Sequence changes in a minibinder against the regulatory protein RecX

The target is the regulatory protein RecX from Oscillospiraceae.

Target sequence: MKITAKSGRKDKMHIYIDGEYLLTVDEVFWFSSGYISGDEINKEELTAFEEAAGSRRAFNSALNSLDYRDHSEKEIRAKLLRKHDADYVDEAVEKLIELDLVNDERYAENYAHELFEHKKFGKMRIKSELRAKGISADIANAAVEELFDEEEPDNIQRIVDIIGKRYYNRMNDEVGRKKVFSALQRMGYSFSDIREAMSEFSDDEYYEDY

Starting sequence of the 73-residue minibinder: MGKIKLYKAKEVIKFARKEAKDNKRLQEKLDKLEEKVDELEKLLKSGFDPEEIEKKLEKIKKAIKKIAAQSRR

A model of the two together, with the target as the first chain:
């Protein structure tokens, strides 16, 4: 069989076997393959080339996604599986981890800080969000503990600020305060911290501890 | 973002060095381009504007590819 290659747009190479289109790869892959356009290739060599090309295409798909933002291993694997065979995805993900282009510890550290700063989530909610991204329990726990050790936040004041900015007009009656309490629990704050923070908004003799 | 552009630039350097083999002039050009990539990597880690750094990395990547093409002549 005869392998031939023709240049395409954006550094792509179109590969043909006996004049019939086979697949497209990037320029670096083709020139690194050791083949020259017009070379003879047997069935075993073609199978190996196709497998290497499949893995390379999955890897390049991942690079494109990572160029927009960081991903957890679970996220990038799921994206790749939509368009690539599982064996190629496994090989590509292994390489991404080896190259430190995917790193769940780094992802967890950065995402936890983002949730803390921009979503104003409490510790419990940040752990839950990390687990939803496929971060292991050990990595998620470590990331959240390190973040809170480093930040040493005043959780009560954070809750007070959230109430003042988002819920100030809902603190006027008991039904509203109960709904705000539930919302703050869903944001990941502890019962005791919420209770203490809410006491700053009530002079009502019915709400000494709530 | 900038980290992916850095990876791609380093991959193209490695490829171009292999294509240049024993060509001392081309290897010296690649040495200078690699120094620029290393400097941009440090600037990126220091929090400099990633968009400007990425533009410079793309220019460097294109220059490296031209050297690799000259090696294949």
């Amino acid at each position: 069989m005869k392998i031939t290659a023709k240049s395409g747009r954006k550094d792509k190479m179109h590969i043909y076997i006996d004049g019939e289109y086979l697949l497209t790869v990037d320029e670096v892959f083709w020139f690194s393959s050791g083949y020259i356009s017009g070379d003879e290739i047997n069935k075993e060599e073609l199978t190996a080339f196709e497998e290497a090309a499949g893995s390379r295409r999955a890897f390049n798909s991942a690079l494109n996604s990572l160029d927009y933002r960081d991903h957890s291993e679970k996220e990038i694997r799921a994206k790749l599986l939509r368009k690539h065979d599982a064996d190629y995805v496994d090989e590509a993900v292994e390489k991404l981890i080896e190259l430190d282009l995917v790193n769940d510890e780094r992802y967890a550290e950065n995402y936890a800080h983002e949730l803390f700063e921009h979503k104003k989530f409490g510790k419990m909610r940040i752990k839950s969000e990390l687990r939803a991204k496929g971060i292991s329990a050990d990595i998620a726990n470590a990331a959240v503990e390190e973040l809170f050790d480093e930040e040493e936040p005043d959780n009560i004041q954070r809750i007070v600020d959230i109430i003042g900015k988002r819920y100030y007009n809902r603190m006027n009656d008991e039904v509203g305060r109960k709904k705000v309490f539930s919302a703050l629990q869903r944001m990941g704050y502890s019962f005791s911290d919420i209770r203490e923070a809410m006491s700053e908004f009530s002079d009502d003799e019915y709400y000494e501890d709530y | 973002m900038g980290k992916i552009k850095l990876y791609k630039a380093k991959e193209v350097i490695k490829f171009a060095r292999k294509e240049a083999k024993d060509n001392k002039r081309l290897q010296e050009k690649l040495d200078k381009l690699e120094e620029k990539v290393d400097e941009l990597e440090k600037l990126l880690k220091s929090g400099f504007d990633p968009e400007e750094i990425e533009k410079k990395l793309e220019k460097i990547k294109k220059a490296i590819k031209k050297i690799a093409a000259q090696s294949r002549r």

All structures and binding effects described here are computed estimates, and experiments would be needed to confirm them.

In step 1, if K8E + K65R is made, binding to the target is likely to be poorer. Binder Lys8 rests against target Leu63, whereas Glu8 hardly reaches it. Binder Arg65 keeps the salt bridge that lysine makes with target Asp11 and adds another with Glu27. The extra bridge may fail to offset the weaker packing, or the acidic side chain near a nonpolar patch, though the two changes are not separated. The starting design remains the parent sequence.

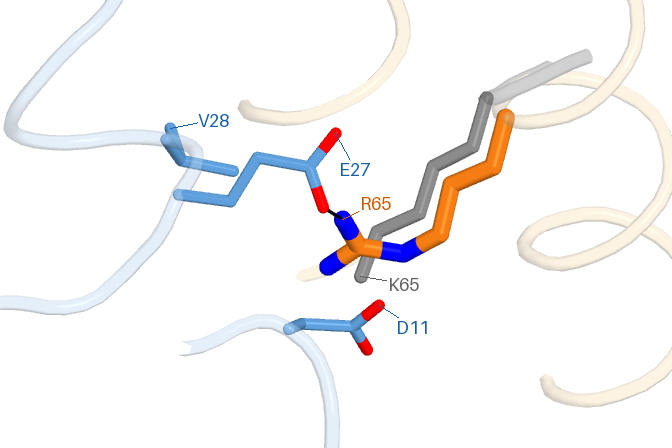
K65R is shown with target Asp11, Glu27 and Val28, with the old side chain in gray, the new one in orange and target residues in blue. Only one of the repeated predictions is pictured each time, with dashes for its possible hydrogen bonds; the discussion ignores those that don't recur across predictions.

Applied to this binder in step 2, I4F + F15I is predicted to be highly detrimental to binding. In the parent sequence, Ile4 lies against target Leu63, Leu66 and Asp67, and Phe15 against target Val28 and Phe31. The variant cannot be placed reliably on the target. A ring at position 4 may crowd the first patch, and β-branched isoleucine may fit the second poorly.

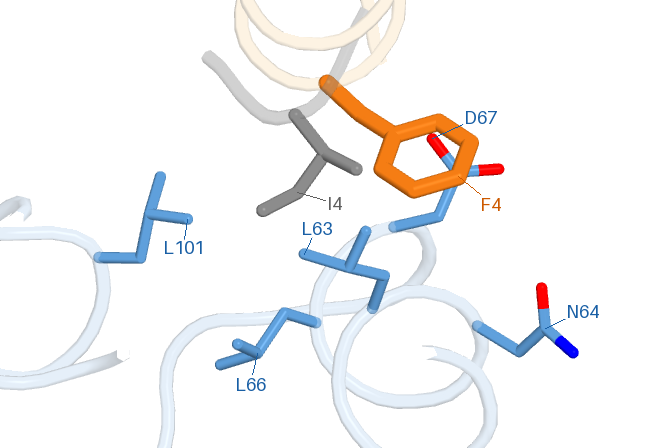
I4F is shown with target Leu63, Leu66, Asp67 and Leu101.

The K3R + K8V variant of step 3 should bind the target more tightly than the parent sequence. Binder Lys3 forms a salt bridge and a hydrogen bond with target Asp100; Arg3 trades these for packing against target Leu101 and Arg106, although the like charge of Arg106 remains close. Binder Val8 only grazes target Leu63, and binder Glu54 is no longer near the like-charged target Asp67. The broad arginine side chain and the relieved repulsion plausibly outweigh the lost contacts. Both changes are carried forward.

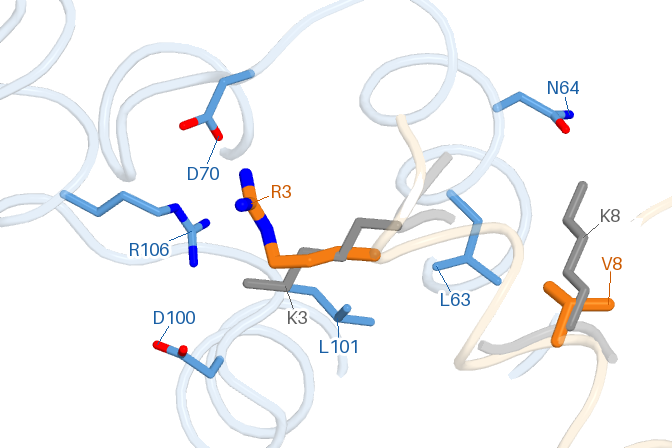
K3R + K8V is shown with target Leu63, Asp100, Leu101 and Arg106.

In step 4, the M1Y + E19V variant's predicted affinity is seemingly far lower than that of the parent sequence. Binder Met1 hydrogen-bonds through its backbone to target Asp67 and leans on Arg69, while Tyr1 merely brushes target Asp70. Binder Val19 loses the light contact that Glu19 has with target Phe31. Losing the hydrogen bonds at the binder's amino terminus is the likelier cause, and the pair is discarded.

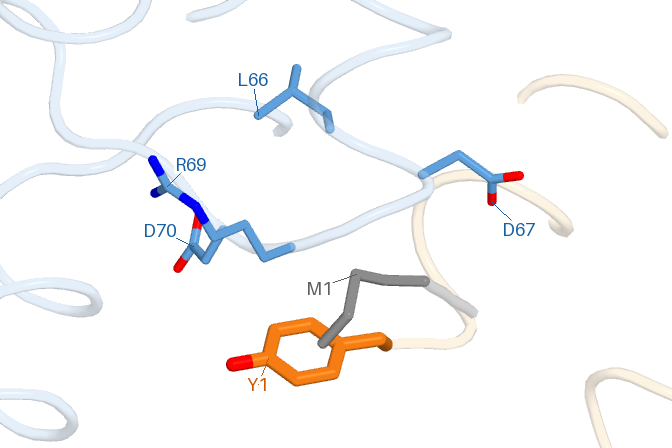
M1Y is shown with target Leu66, Asp67, Arg69 and Asp70.

Step 5 assesses R3Y + K5N + F15I + E19F, and the computed verdict is a large loss. No dependable binding geometry emerges. The changes remove binder Arg3, the salt bridge from binder Lys5 to target Asp67, and the ring that covers target Val28 and Phe31, while adding bulk at binder position 19. Any of these could contribute.

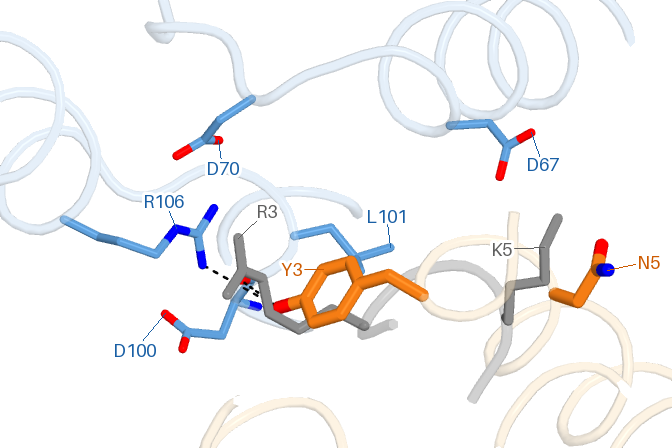
R3Y + K5N is shown with target Asp67, Asp100, Leu101 and Arg106.

In step 6, it would seem that I4W + R72F leaves modelled affinity much lower. Binder Ile4 now sits among target Leu63, Leu66, Asp67 and Leu101, and binder Arg72, on the third helix, lies against target Phe31. The variant's position on the target is uncertain. As in step 2, an aromatic side chain may be too large for position 4, although the loss of Arg72 could also matter.

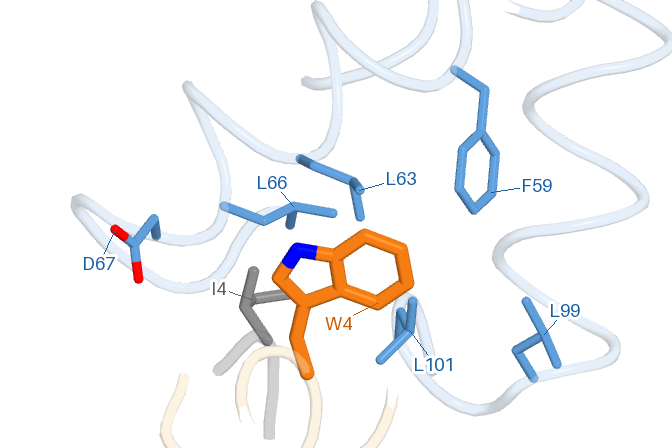
I4W is shown with target Leu63, Leu66, Asp67 and Leu101, with the variant laid onto the earlier design's pose.

If V8A + F15L is made, as in step 7, binding is likely to be much poorer. Binder Val8 has only marginal contact with target Leu63, whereas Phe15 covers target Val28 and Phe31. Shrinking both side chains may leave too little nonpolar surface on the first helix, but there is no trustworthy model of the complex to support this.

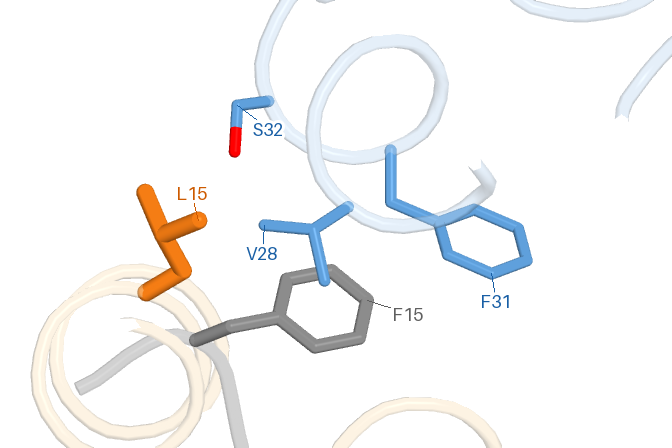
F15L is shown with target Val28, Phe31 and Ser32.

Applied in step 8, R3T + Y7I + E19M + K65Y is predicted to be strongly detrimental to binding. Binder Tyr7 normally occupies a hydrophobic patch formed by target Phe59, Leu63, Leu99 and Leu101, which isoleucine may fill poorly. The variant also gives up binder Arg3 and the charge with which Lys65 pairs with target Asp11. Its own contacts cannot be assigned, and no single change can be blamed.

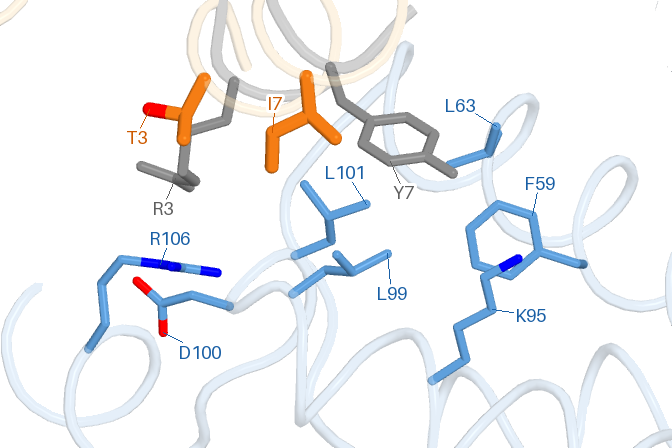
Y7I + R3T is shown with target Phe59, Leu63, Leu99, Leu101 and Arg106, with the variant superimposed on the earlier design's pose.

The R3G + K5H variant of step 9 should bind far less tightly than the parent sequence. It has no well-defined placement on the target. Glycine has no side chain to replace the packing of binder Arg3 against target Leu101 and Arg106, and it may loosen the helix. Histidine, mostly uncharged at neutral pH, is probably a weaker partner than lysine for target Asp67.

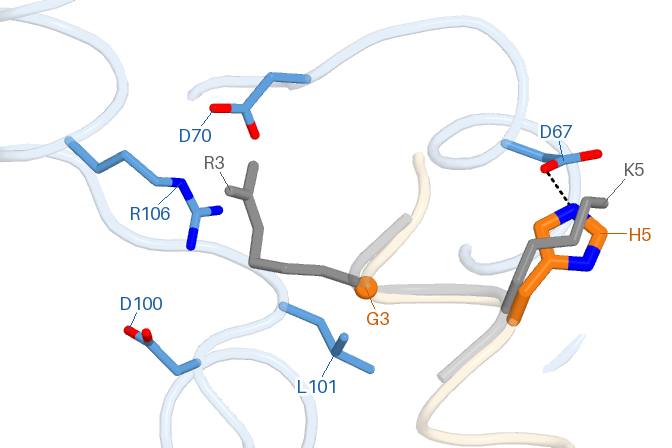
R3G + K5H is shown with target Asp67, Leu101 and Arg106.

In step 10, the M1G variant's computed affinity appears higher than that of the parent sequence. Binder Gly1 keeps the backbone hydrogen bonds to target Asp67 and gives up only the contact between methionine and target Arg69. This suggests that the backbone does the useful work here, and that a flexible glycine lets it settle more easily. M1G joins the parent sequence.

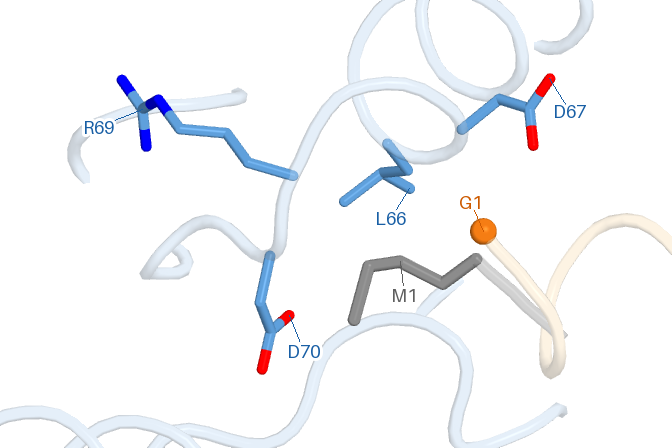
M1G is shown with target Leu66, Asp67, Arg69 and Asp70.

Step 11 assesses G1T + I4L + Y7I + F15L, and the predicted verdict is a heavy loss. These changes alter the terminal residue bonded to target Asp67, together with the binder's main nonpolar side chains facing target Leu63 and Phe31. No reliable complex results. Isoleucine at position 7 again accompanies a large drop, but the other changes may share responsibility.

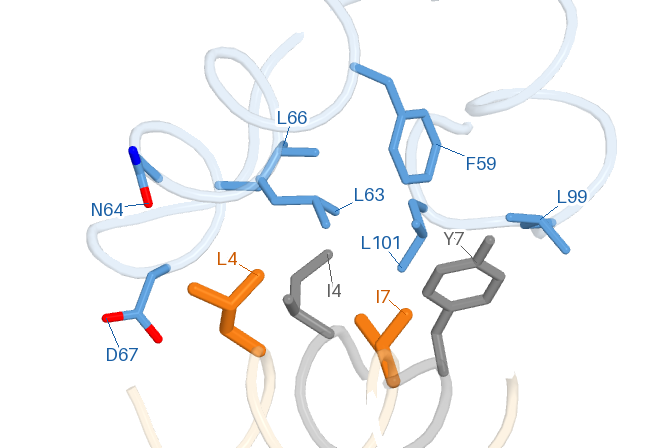
Y7I + I4L is shown with target Phe59, Leu63, Leu66, Leu99 and Leu101.

In step 12, it would seem that R3H + Y7M leaves expected affinity far lower. The binding mode is unresolved. Flexible methionine may not match the flat ring of binder Tyr7 against target Phe59 and the surrounding leucines, and histidine may be too short to reproduce the contacts of binder Arg3 with target Leu101 and Arg106.

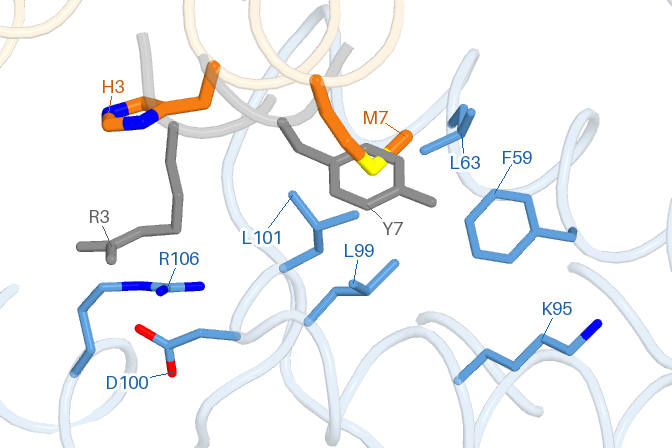
Y7M + R3H is shown with target Phe59, Leu63, Leu99, Leu101 and Arg106.

If I4V + V12N is made, as in step 13, binding is likely to be better. Binder Val4 retains contact with target Leu63, Leu66 and Asp67, though neither it nor Arg3 now packs against target Leu101. Binder Asn12 lightly touches target Val28, where Val12 has no stable contact, and binder Arg72 gains a salt bridge with target Glu27. A smaller side chain at position 4 may let the binder seat more favorably, but Asn12 could equally contribute. Both changes are kept.

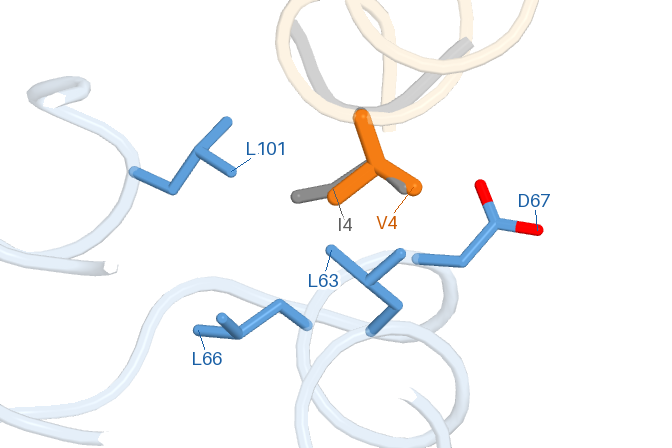
I4V is shown with target Leu63, Leu66, Asp67 and Leu101.

Applied in step 14, E51K is predicted to be neutral for binding. Binder position 51, on the third helix, makes no lasting contact with the target as either glutamate or lysine, which probably explains why reversing its charge matters so little. The parent sequence stays as it is.

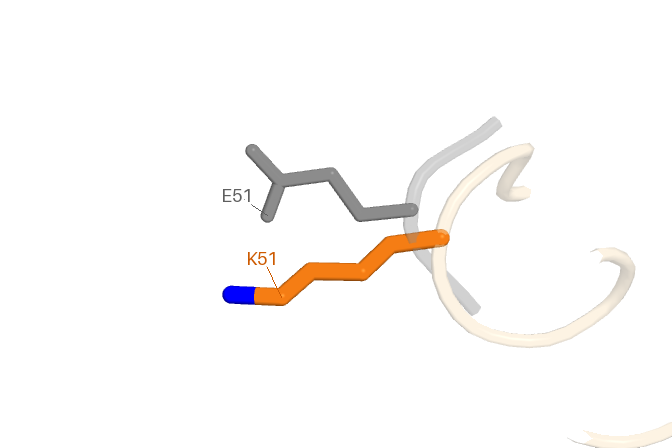
E51K is shown, with no target residue close enough to be drawn.

The Y7F + F15L + K42A + E51K variant of step 15 should bind more tightly than the parent sequence. Binder Phe7 meets target Phe59, Leu63, Leu99 and Leu101 just as tyrosine does, so the hydroxyl seems dispensable. Binder Leu15 still covers target Val28 and Phe31, while Ala42 and Lys51 do not steadily engage the target. Elsewhere, binder Glu11 gains packing against target Val28 and recovers the salt bridge to Arg56 seen in the starting design, and binder Lys65 adds a bridge to target Glu27. F15L also features in the losses of steps 7 and 11, so either its effect depends on context or its companions cause those losses. All four changes are carried forward, and none can be credited alone.

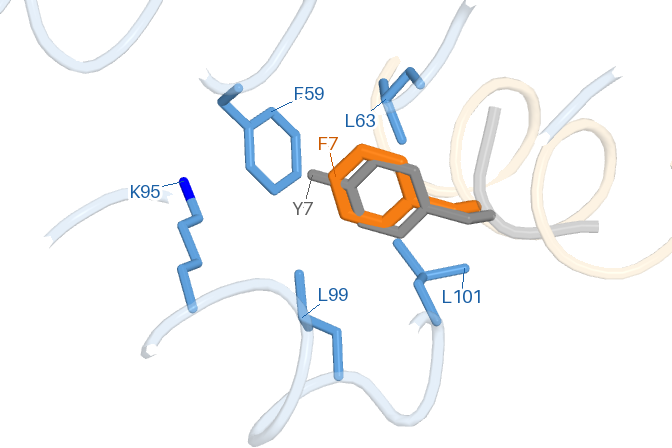
Y7F is shown with target Phe59, Leu63, Leu99 and Leu101.

In step 16, the V4L + F7L + N12K + K18M variant's predicted affinity is seemingly much lower than that of the parent sequence. The variant finds no convincing position on the target. Binder Asn12 only skims target Val28, as Lys18 does target Phe31 and Ser32, so the more closely packed positions 4 and 7 are the likelier sources. Leucine may have an unsuitable shape for the first and lacks the ring of the second.

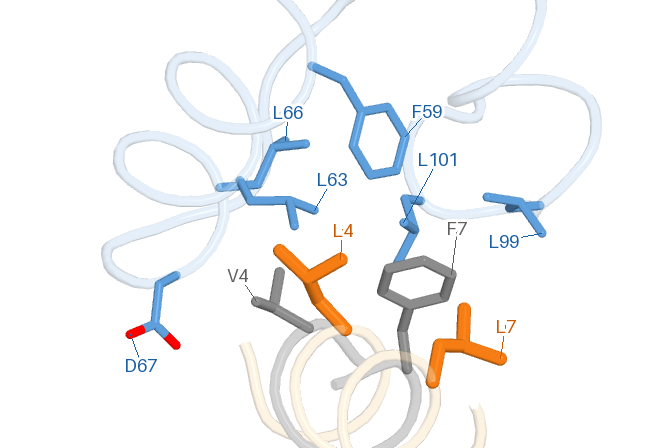
V4L + F7L is shown with target Phe59, Leu63, Leu66, Leu99 and Leu101, with the variant laid onto the earlier design's pose.

The best design overall is that of step 15, which is predicted to bind far better than the starting design. It carries M1G + K3R + I4V + Y7F + K8V + V12N + F15L + K42A + E51K.

Final sequence: GGRVKLFVAKENIKLARKEAKDNKRLQEKLDKLEEKVDELEALLKSGFDPKEIEKKLEKIKKAIKKIAAQSRR

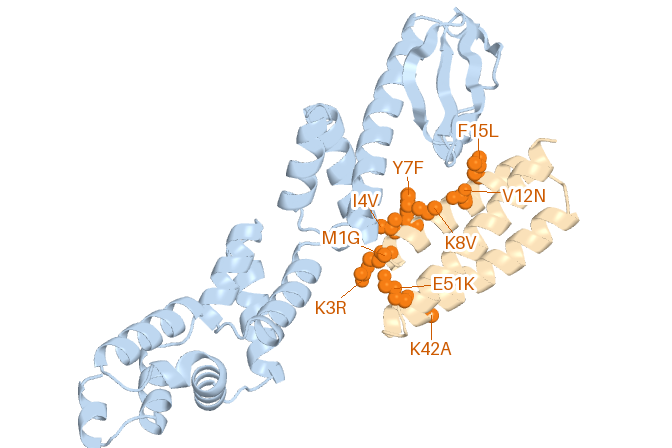
The whole final complex is shown with the target in pale blue, the binder in pale orange and the side chains that differ from the start as orange spheres.

The predictions favor a binder whose first helix covers two nonpolar patches on RecX. The patch around target Leu63 takes a compact β-branched residue at binder position 4, valine in the best design, and an aromatic ring at position 7. The patch at target Val28 and Phe31 takes leucine or phenylalanine at binder position 15, with Arg72 alongside. Around these, the predictions favor glycine at binder position 1, with its backbone bonded to target Asp67, and arginine at position 3 against target Arg106. The best design also pairs binder Lys5 with target Asp67, binder Glu11 with target Arg56, and binder Lys65 with target Asp11 and Glu27.

The predictions disfavor aromatic residues or leucine at binder position 4, nonaromatic residues at 7, isoleucine at 15, tyrosine at 1, and the tested replacements of Arg3 and Lys5. Each of these cautions rests on variants with several changes, so they are patterns across the series and not isolated effects.